Client: The target is a DNA-binding response regulator from an unclassified Alcanivorax.

Target sequence: MKMPARLLVIEDDSVLSGHLLDYFSERHYLVSVCAEGPAGLDAATAGDYDLVLLDILLPGLNGLELLNALRQQSSVPVIVVSALGDEQARIQGLINGADDYLPKPFSMAELAVRVDAVCAGTGASGRAAMGISG

Starting nanobody, numbered sequentially: QVQLVETGGGSVQAGDSLTLSCAASERISSLQAIGWYRQVPGKEREPVAALHVLTDKANYADSVEGRFTISRDNAKNTMYLRMSSLKPEDTAVYYCAAAVLDPRRRLKDYWGQGTQVTVSS

Consultant: The structures are computed, and every change in binding reflects how a prediction model rates the variant's interface, with nothing measured.

Client: What happens with Arg105 to Val, in the binder's CDR3?

Consultant: It ranks better and becomes the current lead. The arginine hydrogen-bonds to the backbone of target Val33 and rests against Cys34. Valine gives up that bond, keeps the Cys34 contact and a backbone hydrogen bond to Tyr49, and adds target Ala43. A compact nonpolar side chain probably suits this small hydrophobic patch.

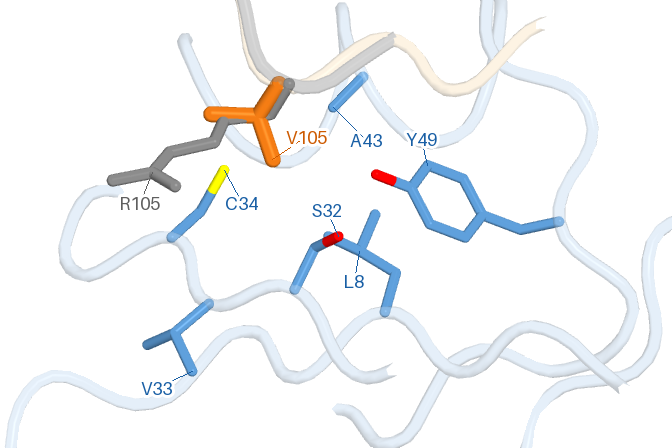
Arg105 to Val near target Val33, Cys34, Ala43 and Tyr49, with the old side chain gray, the new one orange and target residues blue. The close-ups each come from a single predicted structure, whose polar contacts are dashed; only those that persist from model to model count as bonds in the text.

Client: And Gly35 to Pro, in CDR1?

Consultant: That ranks far worse. The glycine only grazes target Met3, and with proline the complex cannot be placed reliably. Proline restricts the backbone and removes an amide hydrogen, so it may disturb the nanobody's own strand.

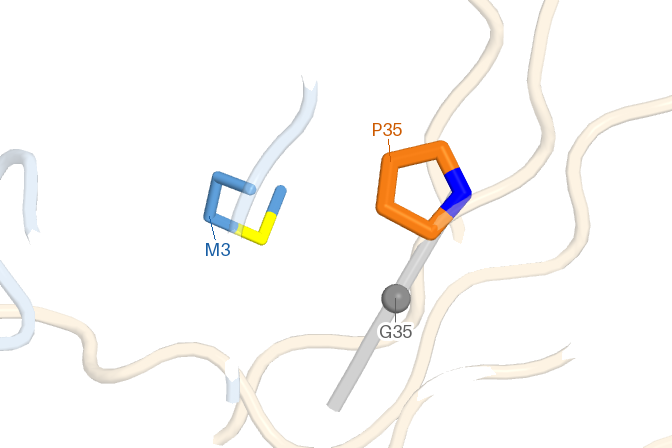
Gly35 to Pro beside target Met3.

Client: What about Ala33 to Gly in CDR1, together with His52 to Asn in CDR2?

Consultant: The pair is computed to be strongly unfavorable. In the current lead both residues touch target Pro4 and Leu30, and His52 also meets His28 and hydrogen-bonds to the Tyr29 backbone. The variant has no dependable binding arrangement. Shrinking both side chains may strip cover from this patch, though their effects cannot be separated.

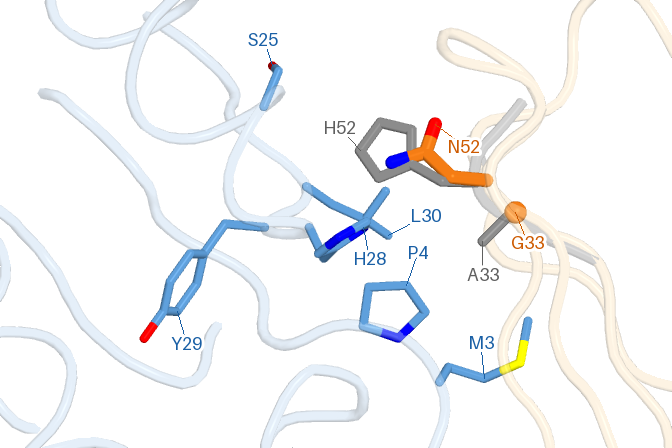
Ala33 to Gly and His52 to Asn, overlaid on the current lead's pose, near target Pro4, His28, Tyr29 and Leu30.

Client: How does Lys57 to Gln fare, in CDR2?

Consultant: It ranks about the same, so the lysine stays. Here Lys57 lies against target His28, whereas glutamine hydrogen-bonds to Glu26. One polar side chain seems to substitute for the other, with no need for a positive charge.

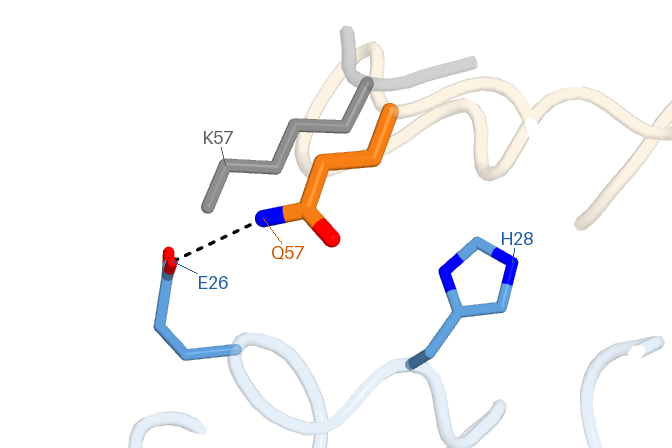
Lys57 to Gln near target Glu26 and His28.

Client: Suppose the replacement is His52 to Phe.

Consultant: The variant ranks much worse. Phenylalanine still touches target Pro4, His28 and Leu30, but its ring cannot make histidine's hydrogen bond to the Tyr29 backbone. Binder Gln32 also loses Leu30, and new contacts from binder Ala50 to Pro4 and binder Leu54 to Leu21 do not compensate. The site appears to want both a ring and a polar group.

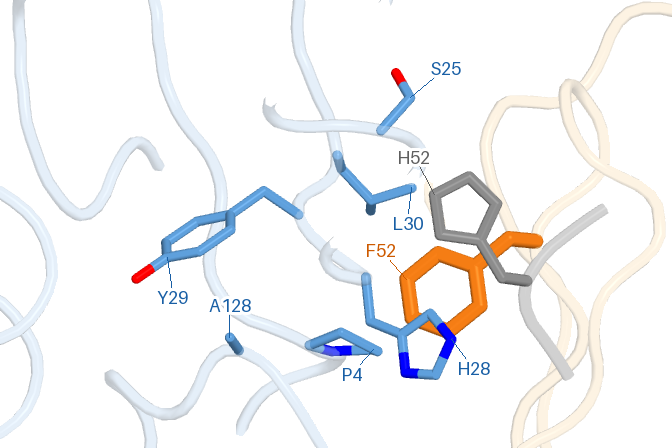
His52 to Phe among target Pro4, His28, Tyr29 and Leu30.

Client: What does Asp109 to Pro do, in CDR3?

Consultant: It is computed to be very unfavorable. The aspartate forms a salt bridge with target Arg6, despite sitting near the like charge of target Asp48. Proline removes that pairing and constrains the loop, and no convincing complex emerges.

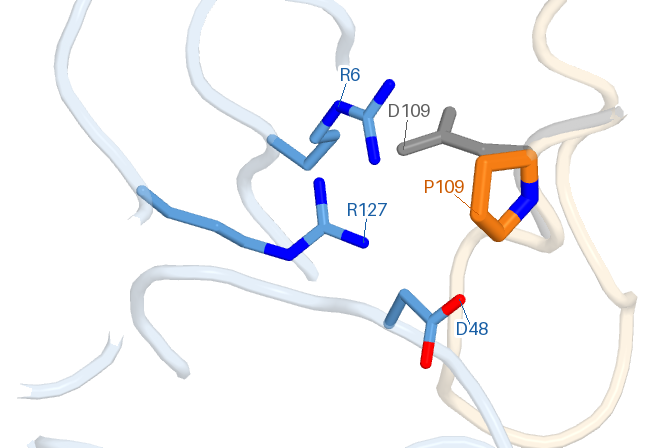
Asp109 to Pro, overlaid on the current lead's pose, near target Arg6 and Asp48.

Client: And Asp109 to Ser?

Consultant: This also ranks far worse, with the binder's placement uncertain. Serine is small, polar and free of proline's constraints, which points to the lost charge pairing with target Arg6 as the shared problem.

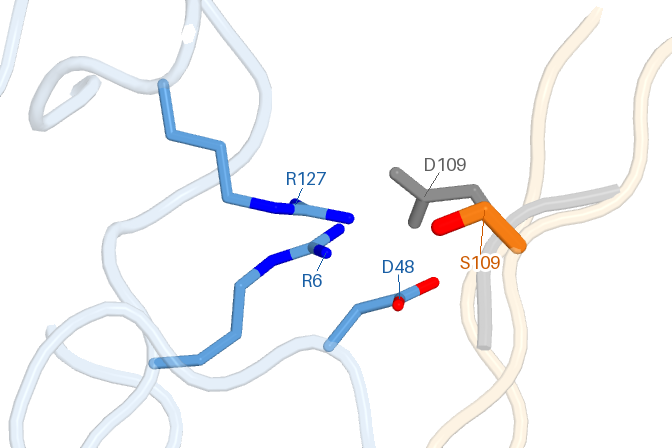
Asp109 to Ser, overlaid on the current lead's pose, near target Arg6 and Asp48.

Client: How about Asp109 to Tyr?

Consultant: Again the ranking is much worse, and there is no trustworthy docking. Neither a ring nor a hydroxyl stands in for the carboxylate. The salt bridge to target Arg6 apparently outweighs any repulsion from Asp48.

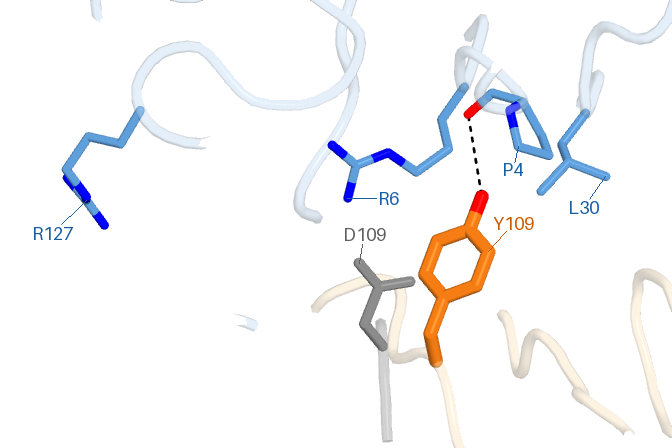
Asp109 to Tyr near target Pro4, Arg6 and Leu30.

Client: What comes of Ala99 to Leu with Leu107 to Arg, both in CDR3?

Consultant: Together they are computed to be highly unfavorable. Ala99 lightly brushes target Met3, Arg6 and Leu30. Leu107 nestles against Arg6, Leu30 and Tyr49, with a backbone hydrogen bond to Asp48. The variant finds no reliable fit. Leucine might crowd position 99, or the new arginine might repel target Arg6, but neither can be singled out.

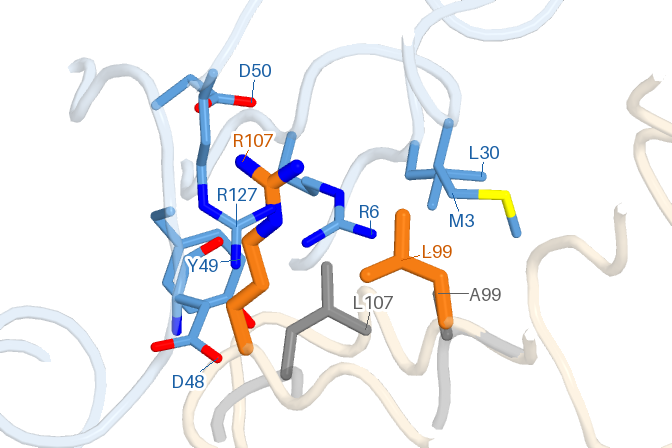
Ala99 to Leu and Leu107 to Arg, overlaid on the current lead's pose, near target Met3, Arg6, Leu30 and Tyr49.

Client: And Leu107 to Gly?

Consultant: It ranks far worse, and the prediction cannot settle on a complex. Glycine leaves no side chain to cover target Arg6, Leu30 and Tyr49, and it may loosen the loop. Nonpolar bulk here looks like an anchor.

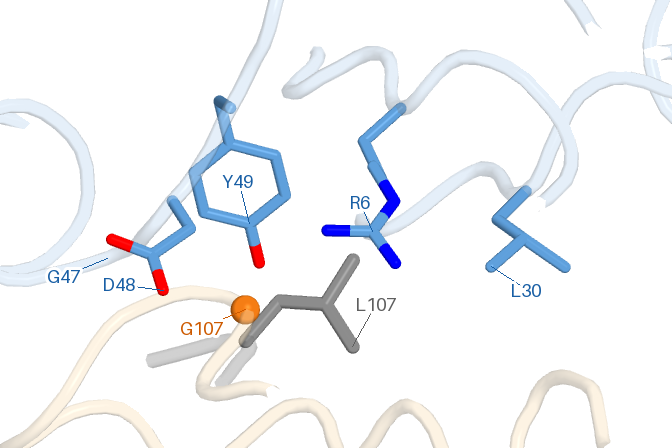
Leu107 to Gly, overlaid on the current lead's pose, near target Arg6, Leu30 and Tyr49.

Client: What about Ala99 to Gly?

Consultant: This replacement is computed to be strongly unfavorable, with no credible bound arrangement. Alanine's faint contacts with target Met3, Arg6 and Leu30 do not explain so large a loss. Its methyl group may help hold the base of CDR3 in shape.

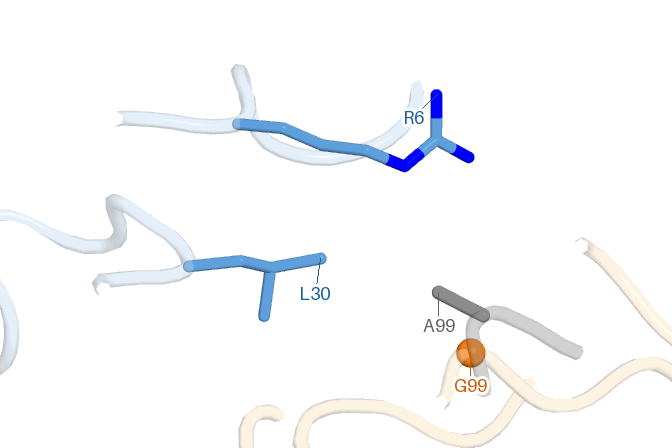
Ala99 to Gly near target Arg6 and Leu30.

Client: How does Gly35 to Val compare?

Consultant: The ranking is essentially unchanged, and the current lead stays. Valine makes fuller contact with target Met3 than glycine does, and binder Leu54 picks up target Leu21, without net benefit. There is evidently room for a side chain, so proline's trouble more likely lies in its backbone.

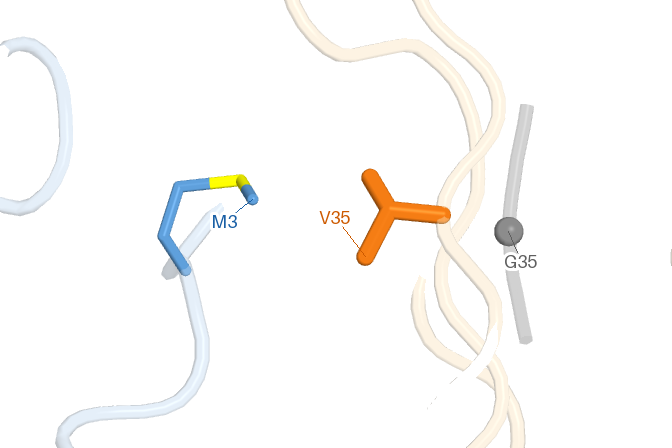
Gly35 to Val beside target Met3.

Client: And Ile34 to Val, next door in CDR1?

Consultant: It is computed to be roughly neutral and is not kept. Both side chains only skim target Met3, so trimming one carbon changes little at the interface.

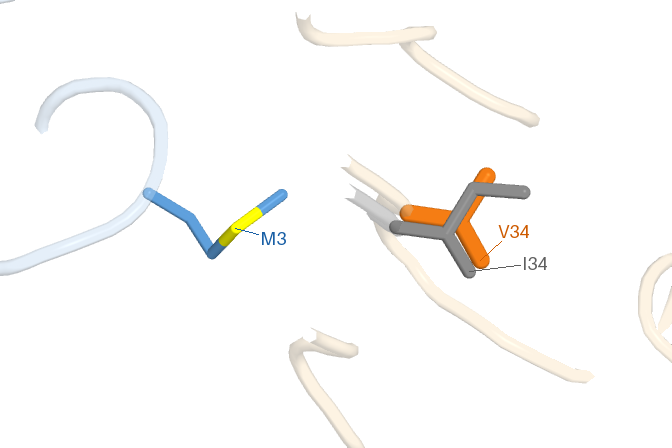
Ile34 to Val beside target Met3.

Client: What happens with Gly35 to Ser plus Leu107 to Phe?

Consultant: This variant ranks better, and both replacements enter the current lead. Serine, like glycine, just grazes target Met3. Phenylalanine keeps leucine's contacts with target Arg6, Leu30 and Tyr49, while its backbone hydrogen bond moves from Asp48 to Gly47.

Elsewhere, binder Pro47 gains target Met3, binder Ala61 gains Met1 and binder Arg106 gains Gly47, while binder Val105 loses Ala43. An aromatic ring plausibly suits a surface of arginine, leucine and tyrosine, but neither replacement appears alone, so the credit belongs to the pair.

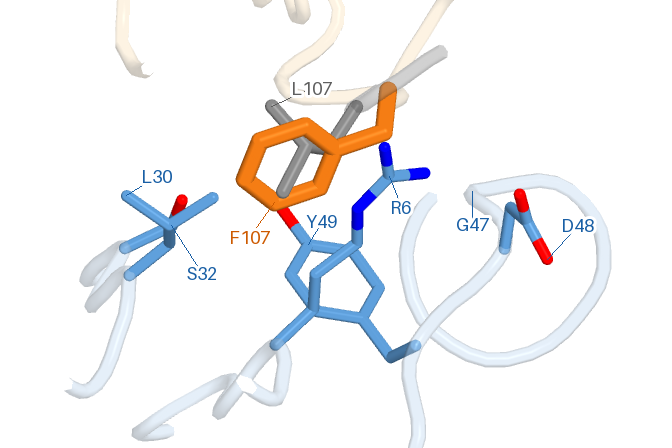
Leu107 to Phe among target Arg6, Leu30, Gly47, Asp48 and Tyr49.

Client: What about Leu101 to Asp, in CDR3?

Consultant: That ranks much worse. Leucine makes only glancing contact with target Ser32 and Tyr49. Aspartate adds a hydrogen bond to Ser32, but binder Val105 loses both its Cys34 contact and its backbone bond to Tyr49. New contacts from binder Arg106 to Ala43 and binder Trp111 to Ile132 do not make up for it. The charge may shift the loop from its preferred seat.

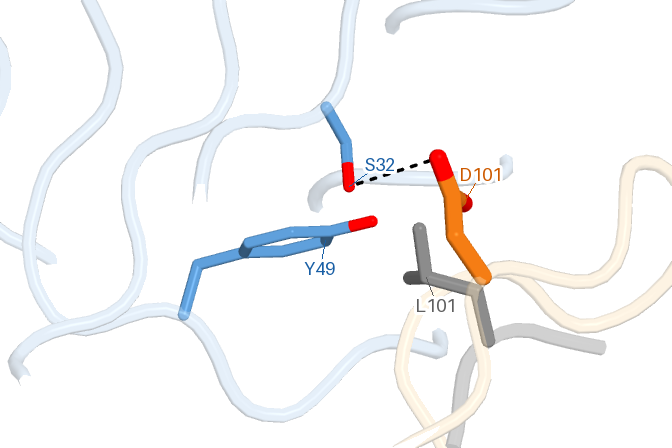
Leu101 to Asp near target Ser32 and Tyr49.

Client: And Arg106 to Tyr, also in CDR3?

Consultant: It is computed to be favorable and joins the current lead. Arginine forms a salt bridge with target Asp42 and touches Ala46 and Gly47. Tyrosine instead hydrogen-bonds to the Asp42 backbone and lies along Asp42, Ala43, Ala46 and Gly47, while binder Val105 trades Cys34 for Ser32. A broad ring over this alanine-rich helix seems worth more than the charge pair.

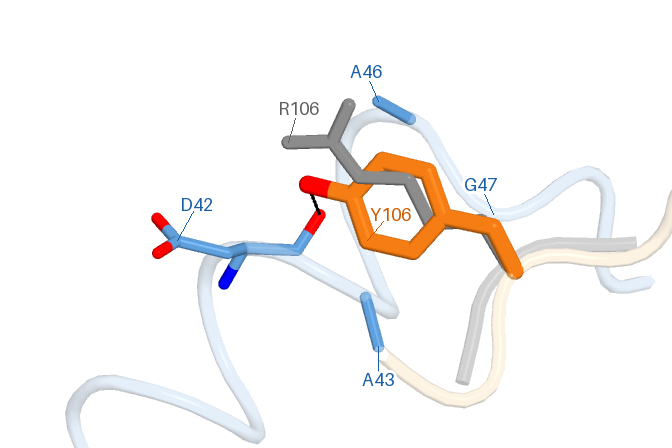
Arg106 to Tyr along target Asp42, Ala43, Ala46 and Gly47.

Client: Which design comes out best overall?

Consultant: The one carrying Gly35 to Ser, Arg105 to Val, Arg106 to Tyr and Leu107 to Phe. It ranks far better than the start, and its interface is predicted with confidence.

Its sequence: QVQLVETGGGSVQAGDSLTLSCAASERISSLQAISWYRQVPGKEREPVAALHVLTDKANYADSVEGRFTISRDNAKNTMYLRMSSLKPEDTAVYYCAAAVLDPRVYFKDYWGQGTQVTVSS

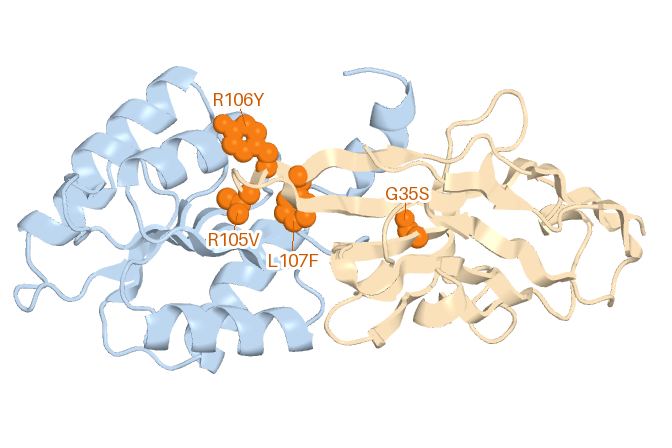
The whole final complex, with the target pale blue, the binder pale orange and side chains that differ from the start as orange spheres.

Client: So what does this target want from a binder?

Consultant: The predictions favor a largely nonpolar CDR3 stretch: compact valine at 105 near target Ser32 and Tyr49, tyrosine at 106 along the Asp42 to Ala46 helix, and leucine or phenylalanine at 107 against Arg6, Leu30 and Tyr49. They also favor two polar anchors, binder Asp109 paired with target Arg6 and binder His52 bonded to the Tyr29 backbone.

Binder positions 34, 35 and 57 tolerate the modest replacements described. The predictions argue against proline at 35, glycine at 99 or 107, aspartate at 101, phenylalanine at 52 and losing the negative charge at 109.